Substitutions in a nanobody against a bacterial DUF4351 domain-containing protein

The starting design was a nanobody (VHH) that sat with all three CDR loops against a largely helical surface of its target, a bacterial DUF4351 domain-containing protein.

Starting nanobody: QVQLQESGGGLVQPGGSLRLSCAASGFTLSFYRMSWVRQAPGEGREWVSDILSARRRIYYADSVKGRFTIARDNVKNTLYLLMDSLKSDDTAVYYCARLNYDDDTGEKSYYWGQGTQVTVSS

Target: MQITTSWMRQGIEQGIEREKTLILRQIKRKLGEINPALETKIMQLSIDDVEVLGEALFDFSTVEDLINWLNTLTA

A model of the two together, with the target as the first chain:
Amino acid sequence: MQITTSWMRQGIEQGIEREKTLILRQIKRKLGEINPALETKIMQLSIDDVEVLGEALFDFSTVEDLINWLNTLTA
Amino acid sequence: QVQLQESGGGLVQPGGSLRLSCAASGFTLSFYRMSWVRQAPGEGREWVSDILSARRRIYYADSVKGRFTIARDNVKNTLYLLMDSLKSDDTAVYYCARLNYDDDTGEKSYYWGQGTQVTVSS
Repeated sequence: MQITTSWMRQGIEQGIEREKTLILRQIKRKLGEINPALETKIMQLSIDDVEVLGEALFDFSTVEDLINWLNTLTA
Repeated sequence: QVQLQESGGGLVQPGGSLRLSCAASGFTLSFYRMSWVRQAPGEGREWVSDILSARRRIYYADSVKGRFTIARDNVKNTLYLLMDSLKSDDTAVYYCARLNYDDDTGEKSYYWGQGTQVTVSS
């Protein structure tokens, strides 16, 4: 009996990580290099938050914008 | 350069309404945690309301909940405080504030506007 659920789950997780990596690369292209702690924080976001970040990124002008926006994700 | 300019204050009778505005320049308001804070004569500053840009989370002090509404207009880069059912206890200078978080130091600071006076008097 083939269990395709684990292969599907691994593929989904890899797709999510690739999306986060793309968003991070776009951040660096627009805003310049960012410190590793900030990169780690971005890679730990939920997929929903990463997608919202990807949309907001279009309008960021500075790393300060990114840092402060990330801090608004928590209550 | 970051600037916040409040307006819309005035003299109003109890039960009345006012809309305060905070025009922001030098930054995109929707990327930051924004607050309204008030200071009554002879007292410290009292937090009134926050709006957090991500997920549009909104919080109010218990003393104003149900009567005040915080809102923002991203096109005009302007924060609002809609105040209804005003009471004499609401008399204060109202400040708009932007929270600034420094990721390198972990320190928090605020950029403040100059404030607008609200007076509720019969």

The structures and binding effects described here, however plausible, were computed and not measured. Residues are numbered sequentially along each chain, not by an antibody scheme.

In CDR1, Phe31 and Tyr32 lay against the target around Asp65, Asn68 and Trp69. In CDR2, Leu52 and Ser53 met target Thr72, Ala54 touched target Trp69 and Leu73, and Arg55 formed a salt bridge with target Asp49. In CDR3, Arg98 paired with target Glu64, Tyr101 contacted target Asn68 and Asn71, and Asp103 rested on target Ile67.

1. Tyr32Ala removed a CDR1 ring that hydrogen-bonded to target Asp65 and lay against both that residue and target Asn68. The variant came out behind the starting design in the prediction. It could not be placed reliably on the target, suggesting that the ring, its hydroxyl or both helped anchor the loop.

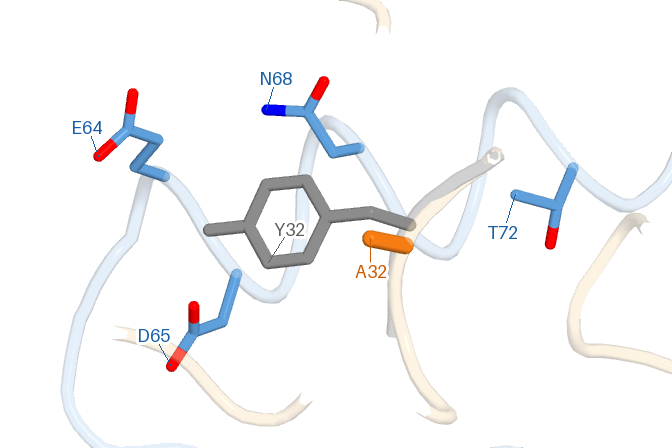
Tyr32Ala overlaid on the earlier pose, with the old side chain gray, the new one orange, and target Glu64, Asp65, Asn68 and Thr72 blue. In every panel, a dashed line is a polar contact in that particular model; the text goes by what most predictions agree on, which may be fewer bonds.

2. Tyr59Phe took the hydroxyl from a CDR2 residue that only grazed target Ala75. Computed binding was essentially unchanged, and the substitution was not kept. The phenylalanine made no lasting contact, and the hydroxyl had probably contributed little.

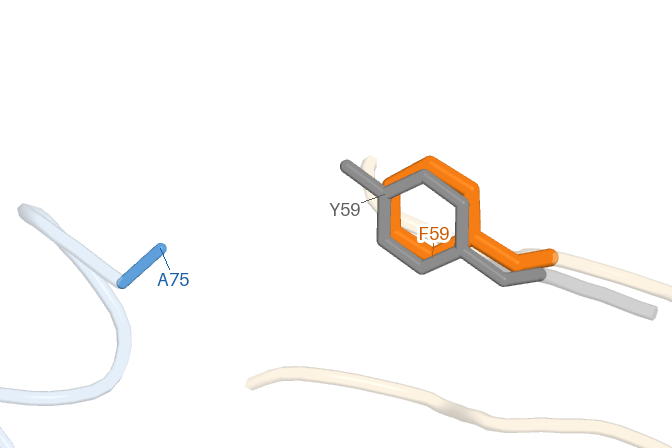
Tyr59Phe, shown with target Ala75.

3. Phe31Glu put a carboxylate in place of a ring nestled among target Asp59, Phe60, Asp65 and Trp69, at a position whose backbone hydrogen-bonded to that of target Trp69. The modelled interface deteriorated, and no dependable binding arrangement emerged. Glutamate likely gave up aromatic packing while bringing negative charge close to the target's aspartates.

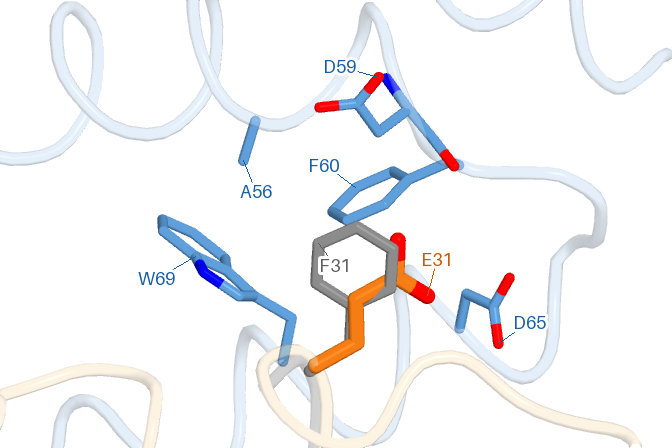
Phe31Glu overlaid on the earlier pose, with target Ala56, Asp59, Phe60, Asp65 and Trp69.

4. Arg33Glu reversed the charge of a CDR1 residue that brushed target Thr72. The prediction stayed level, so arginine remained. Glutamate touched the threonine just as lightly, while binder Arg57 gained a hydrogen bond to the backbone of target Ala75. Charge seemed to matter little at this position.

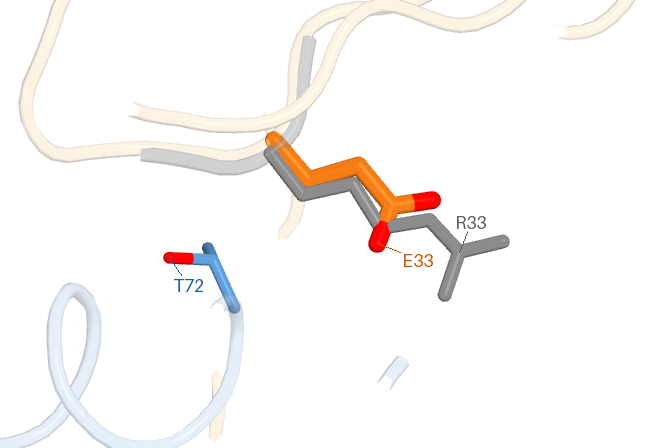
Arg33Glu beside target Thr72.

5. Tyr32Leu offered a branched hydrophobic side chain where tyrosine had engaged target Asp65 and Asn68. Computed binding went down, and the nanobody's placement became uncertain. Hydrophobicity alone was apparently insufficient: like alanine, leucine lacks both a flat ring and a hydroxyl to donate to aspartate.

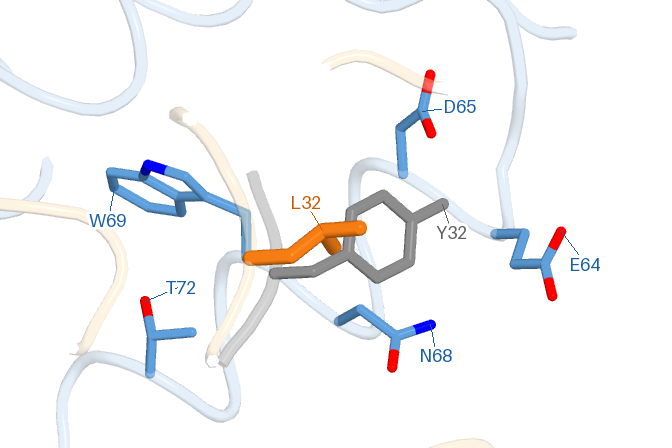
Tyr32Leu overlaid on the earlier pose, with target Glu64, Asp65, Asn68, Trp69 and Thr72.

6. Arg33Tyr placed an aromatic ring where arginine had skimmed target Thr72. The substitution was predicted to weaken binding. No trustworthy contacts were available to explain this, but since flexible glutamate had been tolerated, the rigid, bulky ring may have been hard to accommodate.

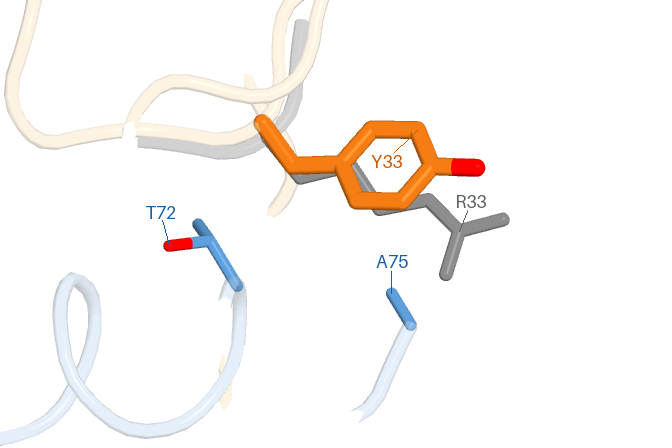
Arg33Tyr, shown with target Thr72 and Ala75.

7. Asn100Leu replaced a CDR3 amide in faint contact with target Glu64 and Asn68. The variant fell behind in the prediction and had no well-defined position on the target. A nonpolar group may have suited these polar neighbours poorly, or asparagine may have supported the loop's shape.

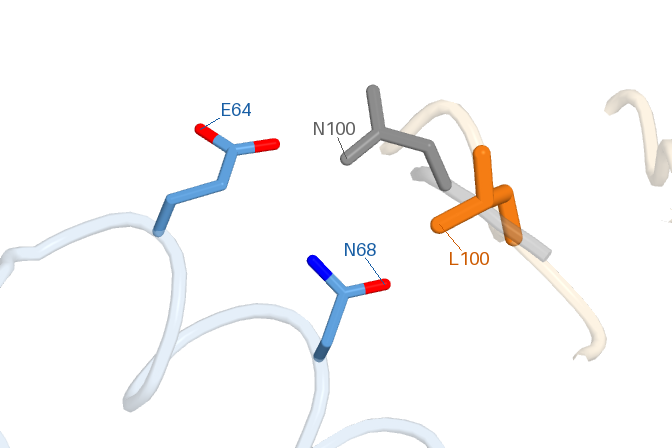
Asn100Leu near target Glu64 and Asn68.

8. Ser109Thr added a methyl group to a CDR3 residue with no regular partner on the target. The modelled interface was about as good as before. Threonine found no partner either, which probably explained the indifference, and the starting design remained the running best.

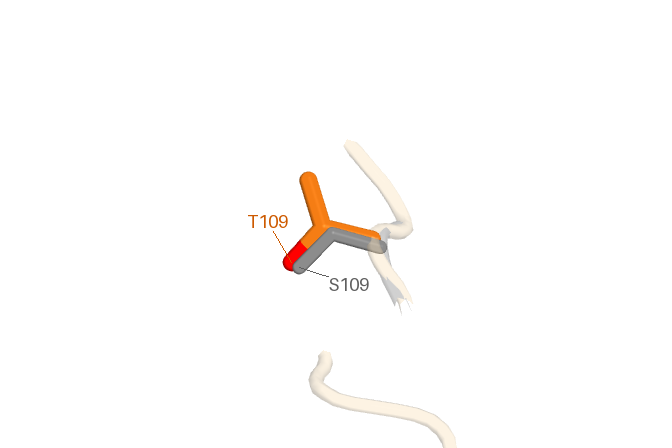
Ser109Thr, with no target residue close enough to be drawn.

9. Ser53Gly removed the side chain of a CDR2 residue that hydrogen-bonded to target Thr72. Computed binding went up sharply, and the variant became the running best. Glycine only brushed the threonine, while binder Tyr59 settled against target Ala75. These contacts hardly explained so large a gain. Glycine's small size and backbone freedom may have let the loop seat better, outweighing the lost hydrogen bond.

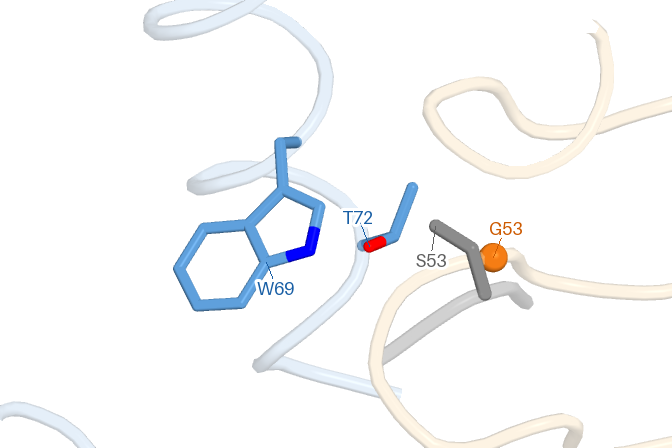
Ser53Gly near target Trp69 and Thr72.

10. Arg55Gly, made with Gly53 now in place, deleted the side chain that formed a salt bridge with target Asp49. The modelled interface deteriorated. Gly55 made no persistent contact, and binder Ala54 lost its packing against target Trp69 and Thr72, along with a backbone hydrogen bond to the latter. New hydrogen bonds, from binder Tyr32 to the backbone of target Asp65 and from binder Asp104 to target Asn35, did not compensate. Arginine had probably helped tether CDR2.

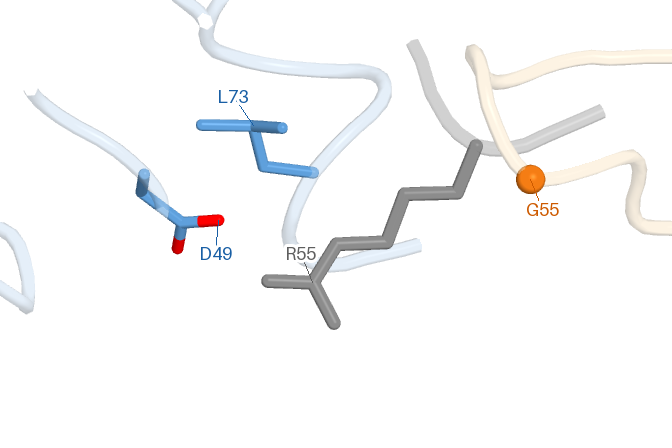
Arg55Gly, shown with target Asp49 and Leu73.

11. Tyr32Leu was tried on the Gly53 design, again replacing the tyrosine that met target Asp65 and Asn68. It came out far behind the running best in the prediction, with no reliable docking geometry. The change in CDR2 had evidently not made this CDR1 anchor dispensable.

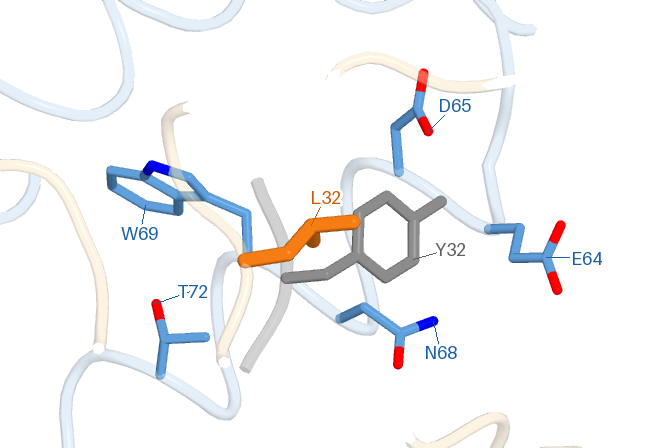
Tyr32Leu overlaid on the earlier pose, beside target Glu64, Asp65, Asn68, Trp69 and Thr72.

12. Tyr59Trp enlarged the ring that now rested on target Ala75. Computed binding went down. Tryptophan kept no stable contact, and binder Asp103 exchanged a hydrogen bond to target Asn35 for a salt bridge with target Lys41. Phenylalanine had been tolerated in the starting design, so the larger indole perhaps fitted poorly beside the end of the target chain.

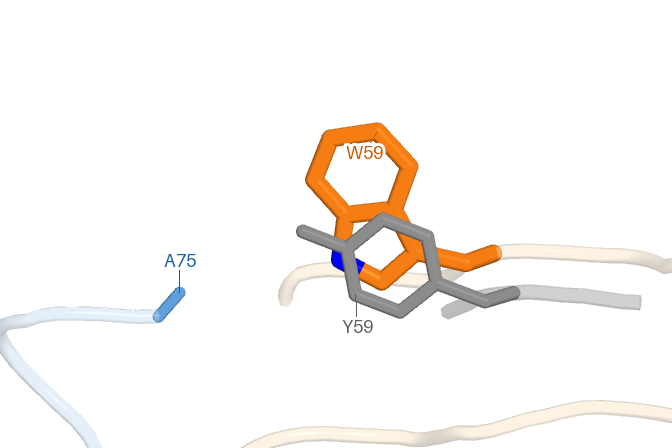
Tyr59Trp, shown with target Ala75.

13. Asp103Phe replaced a CDR3 carboxylate that hydrogen-bonded to target Asn35 and leaned on target Ile67. The modelled interface improved, and Phe103 joined Gly53 in the running best. The ring lay against target Ala37, Leu38 and Ile67, binder Asp104 took over the hydrogen bond to target Asn35, and binder Tyr59 lost its packing with target Ala75. This nonpolar patch plausibly preferred an uncharged neighbour, since taking water away from a carboxylate is costly.

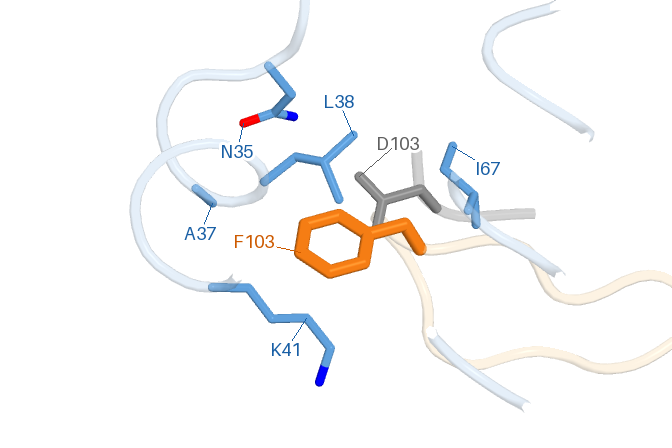
Asp103Phe among target Asn35, Ala37, Leu38, Lys41 and Ile67.

14. Ala54Pro altered a CDR2 residue that touched target Trp69, Thr72 and Leu73 and made a backbone hydrogen bond to that threonine. The substitution was predicted to strengthen binding and was carried forward. Proline sat against target Val52 and Leu73, without the hydrogen bond. Its ring may have fitted these aliphatic side chains better, or held the loop in a favorable shape.

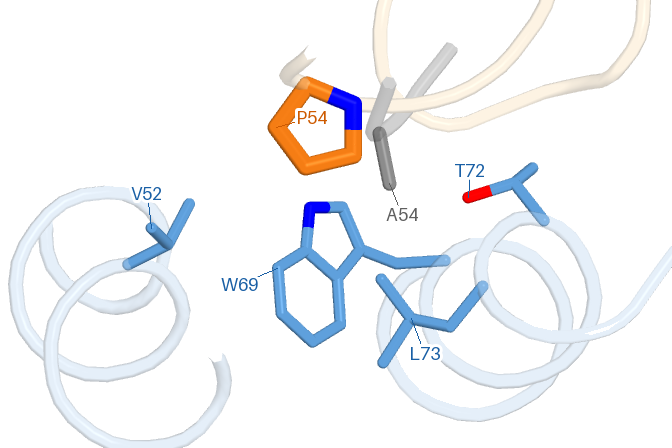
Ala54Pro near target Val52, Trp69, Thr72 and Leu73.

15. Arg55Tyr put a neutral aromatic residue in place of the arginine paired with target Asp49. Computed binding held steady, and the running best kept arginine. Tyrosine hydrogen-bonded to the same aspartate and lay against target Val52. Taken with the glycine trial, this suggested that reaching the target mattered more than carrying a positive charge.

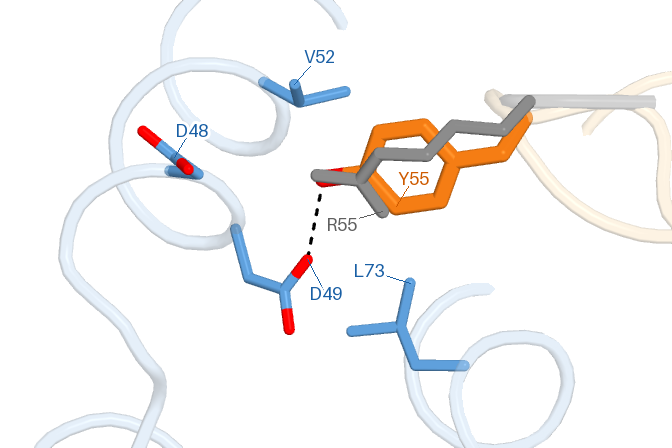
Arg55Tyr beside target Asp48, Asp49, Val52 and Leu73.

16. Ser109Thr was repeated on the running best, where the serine still lacked a consistent target contact. The two designs were about even in the prediction, and serine stayed. Threonine again remained unengaged. Binder Phe31 gained contact with target Ala56 and binder Asn100 hydrogen-bonded to target Glu64, apparently to little effect.

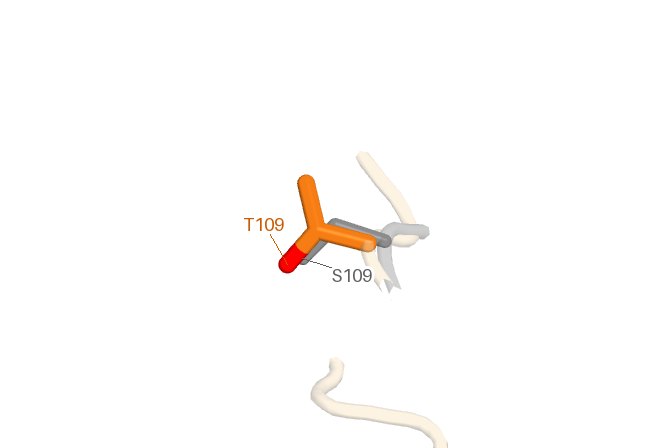
Ser109Thr, with no target residue within drawing distance.

17. Phe103Gly stripped away the ring that covered target Ala37, Leu38 and Ile67. Computed binding scarcely moved, and Phe103 was retained. Glycine only grazed target Ile67, while binder Phe31 and Asn100 picked up the same extra contacts as in the preceding trial. The earlier gain at this position may therefore have owed more to removing aspartate than to adding a ring, although Pro54 had been introduced in between.

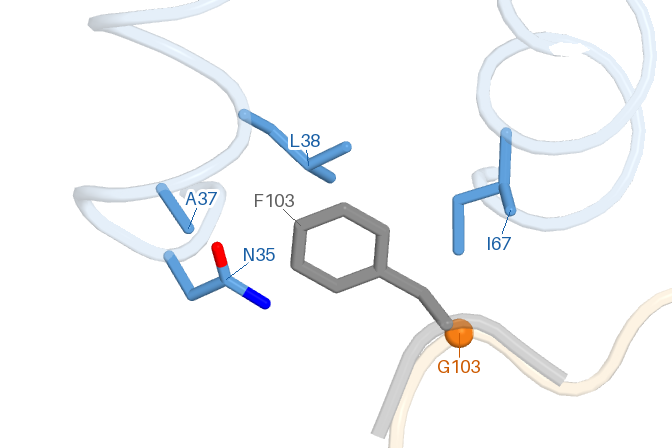
Phe103Gly, shown with target Asn35, Ala37, Leu38 and Ile67.

The overall best design carried Ser53Gly, Ala54Pro and Asp103Phe. It came out far ahead of the start in the prediction, and its interface was modelled with confidence.

Final nanobody: QVQLQESGGGLVQPGGSLRLSCAASGFTLSFYRMSWVRQAPGEGREWVSDILGPRRRIYYADSVKGRFTIARDNVKNTLYLLMDSLKSDDTAVYYCARLNYDFDTGEKSYYWGQGTQVTVSS

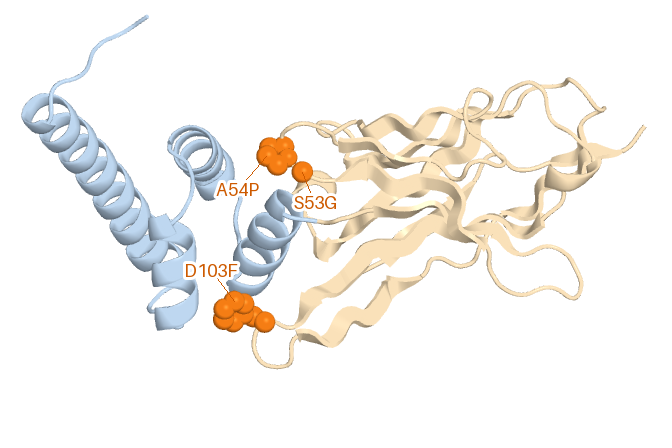
The whole final complex, with the target pale blue, the binder pale orange and the side chains that differ from the start as orange spheres.

For this target, the predictions favored an aromatic anchor in CDR1: Phe31 against target Phe60 and Trp69, and Tyr32 hydrogen-bonded to target Asp65. In CDR2 they favored glycine at 53, proline at 54 against target Val52 and Leu73, and a long hydrogen-bond donor at 55, arginine or tyrosine, reaching target Asp49. At binder position 103, facing the nonpolar patch around target Ile67, they favored an uncharged residue, with glycine doing about as well as phenylalanine.

Further contacts in the final model were never tested by substitution. Binder Leu52 met target Thr72, binder Arg57 hydrogen-bonded to the target backbone at Thr72 and Leu73, binder Arg98 paired with target Glu64, and binder Tyr101 engaged target Ile67, Asn68 and Asn71.

On the binder, the predictions argued against glutamate at 31, alanine or leucine at 32, tyrosine at 33, glycine at 55, tryptophan at 59 and leucine at 100. Even positions with little target contact, such as 33 and 100, did not accept every side chain.